Engineer: The target is a CheW-like domain-containing protein from a Deltaproteobacteria bacterium: MGLAEGLSYTMHLEVYLQAAVVRGVLATNQERLSNFLIVRQGEEVFSIKDATLESFNRKPVSVGADEYLIYMQEVFLIADLGSEGGTRQSGIDSLYVKKDRSKALFSVGPYLLQGNVHLLPGSPLHGLLMEKSQFIPVTEAMLVDRQDVGPRTYLVNRAKIGFMTAIGDGLIEF

The starting minibinder is: MEFESEDGFKLIELPENVGFFSTPYLEDGSPFDKEFLAIKDGQVYLGYYSEKEKTIYVYYDDYEYIELIKKVKLN

This is the structural model for those sequences.
């Protein structure tokens, strides 16, 4: 079917790789980045437009090319910086269930991330690691080494997690 | 497997190794039997099939909540 079905969204993101971050945009018919990633599970590559590269060992690079190709298997984290686009149409009366929020610390390759994970009521925290989705959403999250950046939502590549642990309100500020 | 509901949801059985962020349960605590992508107007929703009820529950799964959008009864 053609690409003209539904509303079009522009998403802003940062993709965290082993030694670099790629910042840019992508266009999709999905209203959320997480859903974009679900429909692309099994894909090897996705494209980021209007992109800049920040290398941890090099000066940031902005090339004239319109896109960077990102190998999905090389991604540790994706920062969801928000989207622009259409509006979700409300359905008929619906049942709304607020997820239980837990604060957790993740080791994800070279990154340490703390933030809120969300589980359906009654689910234990370790159940989060048993779900089949490629990415885990972590909200109001902070990277330990980038405390000058305010809280964001990060999508964590489940396959790259070294550890995850629950943390209390007394977590040491970084 | 793929079909379309009278409410306009295109329902596609999920491949092995593809899943959603959350796994809801039926009201009595029992699990759903099968998972689908539920697509309407290009948007992806989470479909969970109950053989017992012959029904697919269609959810919108946000980071912080889950919302039951529709129940699609199968014949």
């Amino acid at each position: 079917m053609g690409l003209a079905e539904g509303l079009s969204y522009t998403m802003h993101l940062e993709v965290y790789l082993q030694a670099a971050v790629v910042r840019g945009v992508l266009a999709t018919n999905q209203e959320r980045l997480s859903n974009f990633l679900i429909v692309r599970q099994g894909e090897e590559v996705f494209s980021i437009k209007d992109a800049t590269l920040e290398s941890f060992n090099r000066k940031p690079v902005s090339v004239g090319a319109d896109e960077y190709l990102i190998y999905m298997q090389e991604v540790f984290l994706i920062a969801d910086l928000g989207s622009e686009g259409g509006t979700r149409q409300s359905g008929i009366d619906s049942l709304y269930v607020k997820k239980d929020r837990s604060k957790a610390l993740f080791s994800v390759g070279p990154y340490l991330l703390q933030g809120n994970v969300h589980l359906l009521p009654g689910s234990p925290l370790h159940g989060l690691l048993m779900e089949k989705s490629q990415f885990i959403p972590v909200t109001e999250a902070m990277l330990v080494d980038r405390q000058d950046v305010g809280p964001r939502t990060y999508l964590v590549n489940r396959a790259k997690i070294g550890f995850m642990t629950a943390i209390g309100d007394g977590l040491i500020e970084f | 497997m793929e079909f379309e509901s009278e409410d306009g949801f295109k329902l596609i059985e999920l491949p092995e190794n593809v899943g959603f962020f959350s796994t809801p349960y039926l009201e009595d605590g029992s699990p759903f039997d099968k998972e689908f992508l539920a697509i309407k107007d290009g948007q992806v929703y989470l479909g969970y099939y109950s053989e017992k009820e012959k029904t697919i529950y269609v959810y919108y799964d946000d980071y912080e909540y889950i919302e039951l959008i529709k129940k699609v009864k199968l014949n």

Analyst: Every structure and binding outcome here is a prediction, with no experimental measurement behind it.

Engineer: Binder strand residues Leu37 and Asp61 respectively graze target Ile38 and bond to target Arg32 and Lys99. Loop residue Glu64 meets target Lys99 and His118. L37V, D61L and E64F: good idea or bad?

Analyst: Bad idea; predicted binding drops. No reliable pose emerges. Removing acidic side chains near the target's positive charges may hurt, but no substitution is isolated.

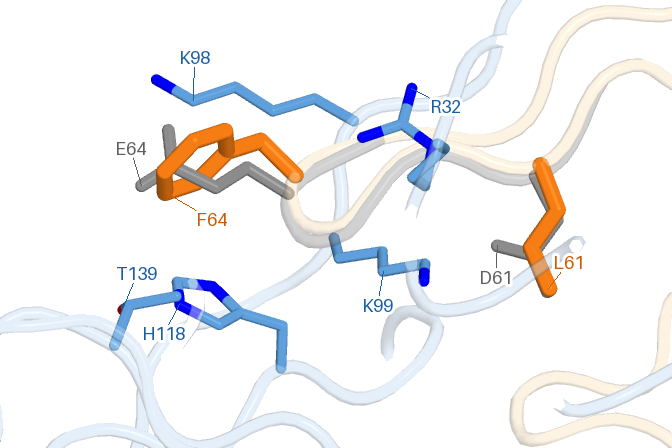
E64F and D61L near target Arg32, Lys99 and His118, with old side chains gray, new ones orange and target residues blue. Here and below, any dashes link polar atoms that lie close in one sampled model; the text goes by what most predictions agree on, which may be fewer bonds.

Engineer: The binder's loop residue Phe20 rests against target Ile38. Tell me what F20S does to affinity.

Analyst: Leaves it about unchanged in the prediction. Ser20 only skims target Glu131, Lys132 and Ser133, so the ring seems dispensable here.

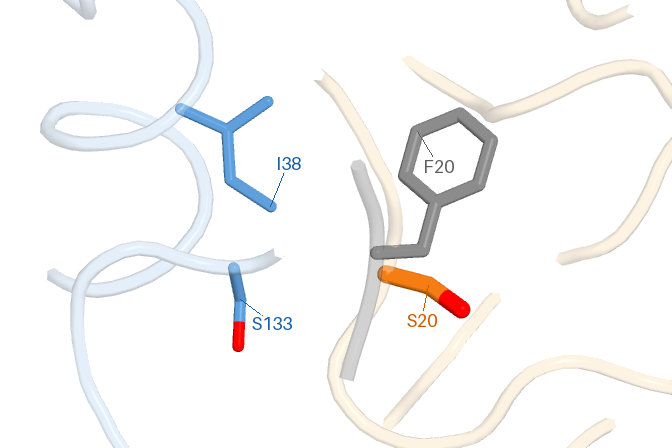
F20S with target Ile38 and Ser133.

Engineer: Leu46, in binder strand 4, has no lasting target contact. True or false: L46A changes binding very little.

Analyst: False; predicted binding improves greatly, and this variant becomes the reference. Ala46 makes no lasting contact either, but binder Gly19 trades target Gln41 for a backbone bond with Lys132, and binder Val44 reaches target Asn35. A smaller side chain may let the binder settle differently, though the contacts don't establish why.

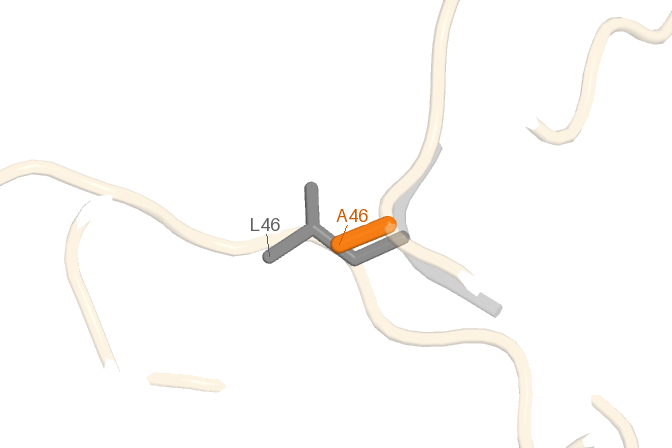
L46A, with no target residue near enough to draw.

Engineer: Binder loop residue Pro24 and strand residue Ile66 touch target Leu120, while loop residue Tyr63 hydrogen-bonds to target Asp80. Does the P24F, Y63F, I66M variant retain less affinity than the reference?

Analyst: Yes, it is predicted to retain less. Phe24 and Met66 still reach Leu120, but Met66 loses packing against target Val97, and Phe63 lacks the hydroxyl for Asp80. Either loss could contribute.

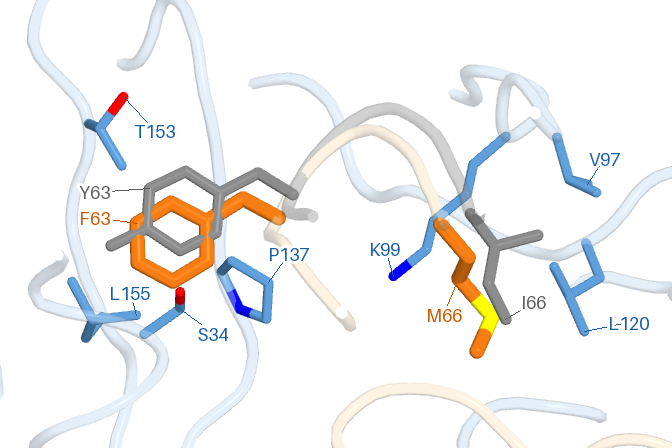
Y63F and I66M with target Val97, Leu120, Pro137 and Leu155.

Engineer: Binder loop residue Ser22 hydrogen-bonds to target Lys99; Gly42 and Val44, around the start of strand 4, bond to target Gln30. Is the S22Q, G42W, V44Y variant worse at binding?

Analyst: No, it is computed to be roughly equivalent. Gln22 bonds instead to the target backbone at His118 and Leu120. Trp42 and Tyr44 keep the Gln30 bonds, perhaps because these use the binder's backbone.

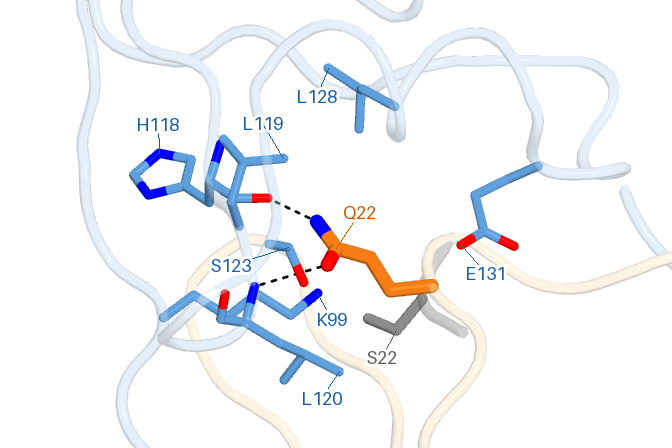
S22Q with target Lys99, His118, Leu119 and Leu120.

Engineer: Val18, in a binder loop, leans on target Gln41. V18Y: good idea or bad?

Analyst: Neither, really. Predicted binding holds steady. Tyr18 touches target Gln41 and Gly42, but the extra surface apparently adds little.

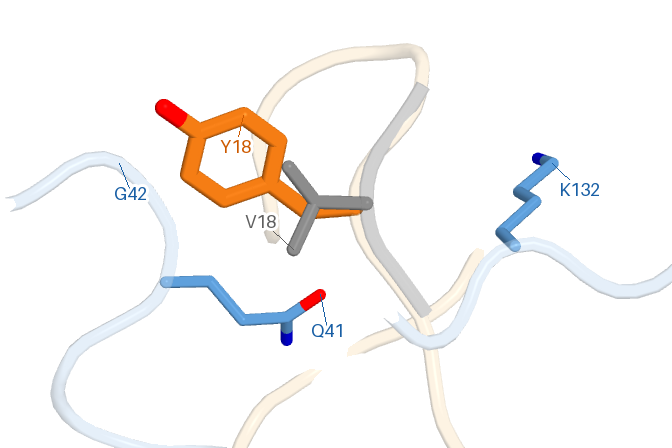
V18Y with target Gln41, Gly42 and Lys132.

Engineer: Binder Ser22 touches target Leu120 as well as bonding to Lys99. Tell me what S22Y does to affinity.

Analyst: Lowers it sharply in the prediction. Tyr22 lies against target Lys99, Leu119 and Leu120 without the hydrogen bond, and binder Glu16 and Gly19 lose their bonds to target Lys132. The bulky ring probably displaces the loop.

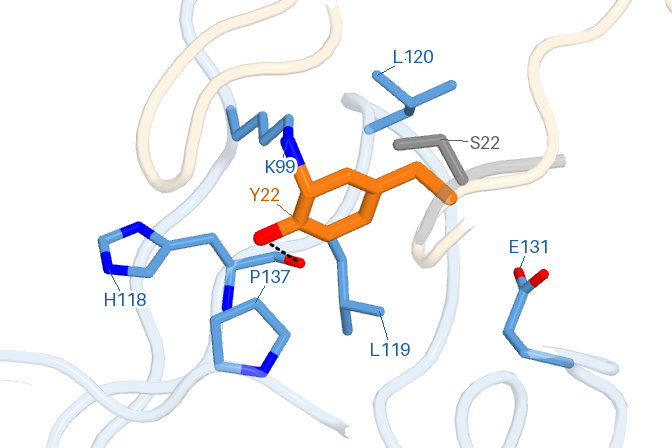
S22Y with target Lys99, Leu119 and Leu120.

Engineer: Binder loop residues Glu16 and Phe20 make backbone bonds to target Lys132 and Ser133 respectively, and strand residue Tyr65 contacts target Tyr96. True or false: E16D, F20K and Y65F together change binding very little.

Analyst: False; predicted binding deteriorates greatly. Asp16 and Phe65 keep those contacts, while Lys20 loses its bond and only grazes the target. Since serine is tolerated there, a positive charge near Lys132 is a plausible but unproven cause.

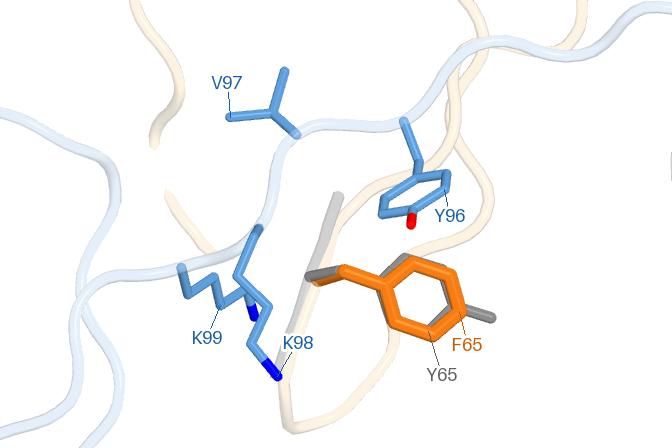
Y65F with target Tyr96, Val97 and Lys98.

Engineer: In binder strand 6, Ile66 pairs backbones with target Val97 and Glu67 hydrogen-bonds to target Ser94. Binder Leu37 brushes target Ile38. Does the L37V, I66W, E67H variant retain less affinity?

Analyst: Yes, far less is predicted, and the pose is too uncertain to assign contacts. Tryptophan might crowd the paired strands, though the other substitutions could matter too.

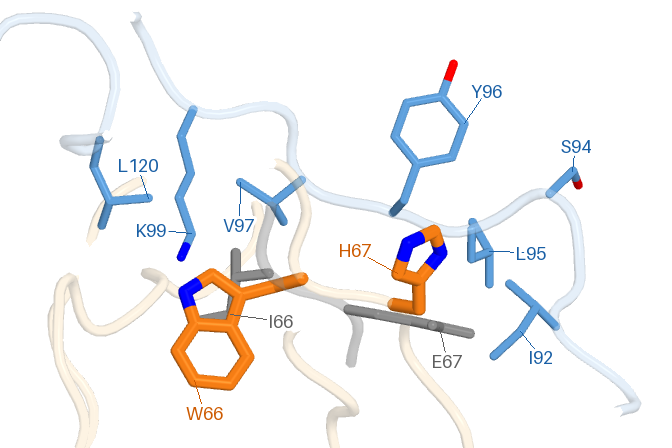
I66W and E67H with target Ser94, Val97 and Leu120.

Engineer: In the binder's loop, Phe21 contacts target Ser34, Ser133 and Pro137, Ser22 bonds to target Lys99, and Tyr25 has no stable partner. Is the F21L, S22N, Y25K variant worse at binding?

Analyst: No, it is predicted to be far better, and becomes the reference. Leu21 keeps Ser34 and Pro137, while Lys25 has no stable partner. Asn22 holds Lys99 and adds a hydrogen bond to the target's His118 backbone. That bridging may explain the gain, but the substitutions share the credit.

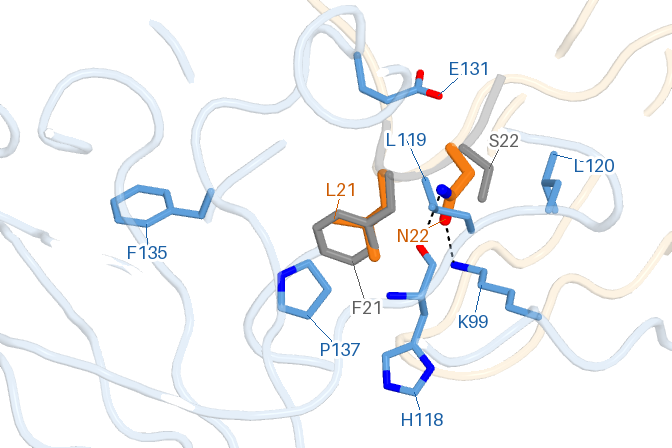
F21L and S22N with target Lys99, His118 and Pro137.

Engineer: Binder Asn22 now bridges target Lys99 and His118; binder Glu2, in strand 1, and Lys25 lack steady contacts. E2D, N22S and K25R: good idea or bad?

Analyst: Bad idea; modelled binding drops. Ser22 keeps only its contact with target Leu120, and Asp2 and Arg25 gain none. The lost asparagine hydrogen bonds are the likeliest cause.

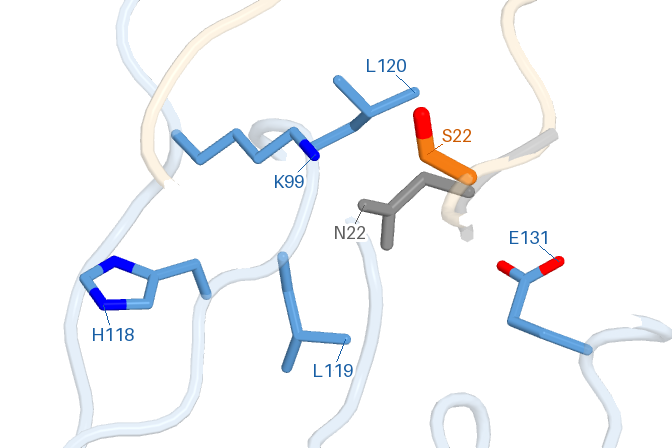
N22S with target Lys99, His118 and Leu120.

Engineer: Along binder strand 6, Ile66 meets target Val97 and Leu120, Glu67 meets target Ser94 and Tyr96, and Ile69 meets target Ile92. Tell me what I66Y, E67H and I69S do to affinity.

Analyst: They lower predicted affinity steeply, leaving no dependable pose. Added bulk at 66 or lost hydrophobic surface at 69 could unseat the strand.

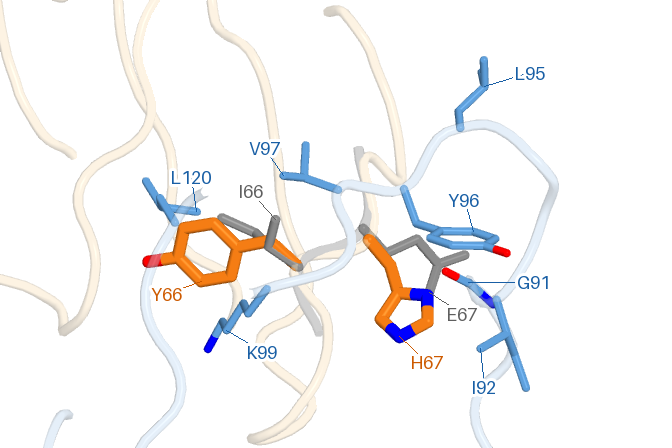
E67H and I66Y with target Ile92, Tyr96, Val97 and Leu120.

Engineer: Binder Gln43, in strand 4, bonds to target Gln30 and Glu31. Binder Phe20 and Ile66 touch target Ile38 and Leu120 respectively. True or false: F20Y, Q43R and I66L together change binding very little.

Analyst: False; computed binding deteriorates severely. With no trustworthy pose, the contacts cannot explain why.

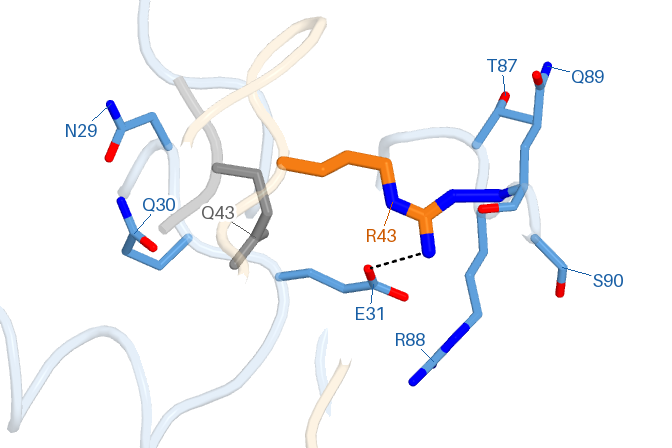
Q43R with target Asn29, Gln30, Glu31 and Arg88.

Engineer: Binder Phe20 rests on target Ile38, which binder Leu37 just brushes, and binder Ile66 pairs with target Val97. Does the F20L, L37F, I66V variant retain less affinity?

Analyst: Yes, much less is expected. Phe37 now contacts Ile38, Leu20 hardly does, and Val66 keeps its pairing. Binder Asn22 loses its bond to target His118, suggesting the loop shifts.

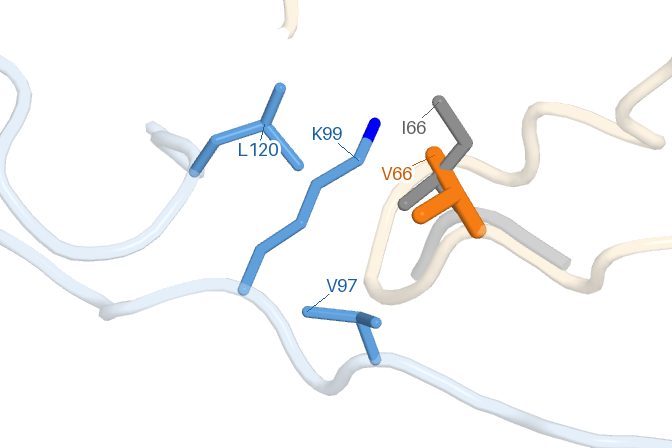
I66V with target Val97, Lys99 and Leu120.

Engineer: Tyr60, in binder strand 5, only skims target Glu31, Arg32 and Asn35. Is the Y60Q variant worse at binding?

Analyst: No, predicted binding is about equivalent, so the reference stays. Gln60 settles against Arg32, apparently to little benefit.

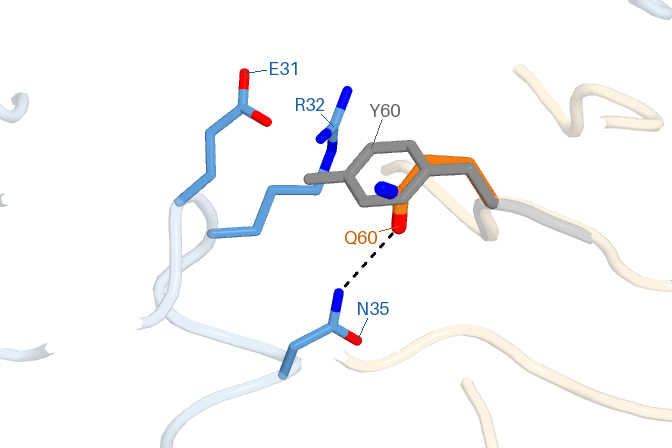
Y60Q with target Glu31, Arg32 and Asn35.

Engineer: Which design is best overall?

Analyst: The one carrying L46A, F21L, S22N and Y25K, with a confidently modelled interface and far better predicted binding than the start: MEFESEDGFKLIELPENVGFLNTPKLEDGSPFDKEFLAIKDGQVYAGYYSEKEKTIYVYYDDYEYIELIKKVKLN

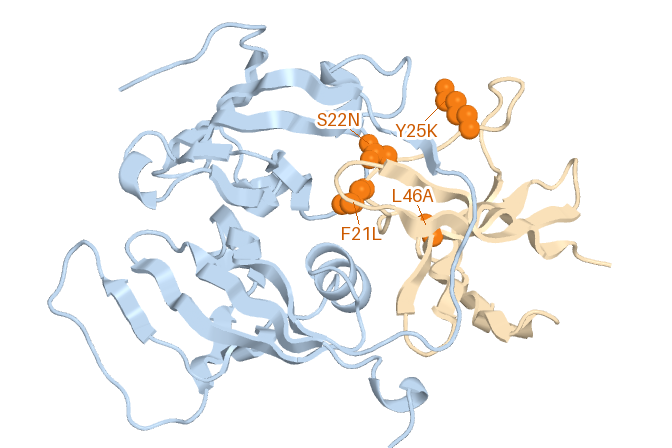
The final complex, with the target pale blue, the binder pale orange and side chains that differ from the start as orange spheres.

Engineer: What does this target want from a binder?

Analyst: The predictions favor a strand paired with the target backbone at Val97 and Lys99, through binder Ile66 and Glu64. Beside it, they favor acidic Asp61 and Asp62 for target Lys99 and Arg32, and Tyr63, whose ring covers target Pro137 and Leu155 while its hydroxyl reaches Asp80. At binder position 22 they favor a compact polar side chain, best seen as asparagine alongside Leu21 and Lys25, and at 46 the small alanine.

Binder positions 18, 42, 44 and 60 tolerate the substitutions tried. The predictions argue against tyrosine at 22 and, less surely, against lysine at 20 or removing the acids at 61 and 64. Every variant replacing Ile66 also fares worse, though always alongside other substitutions.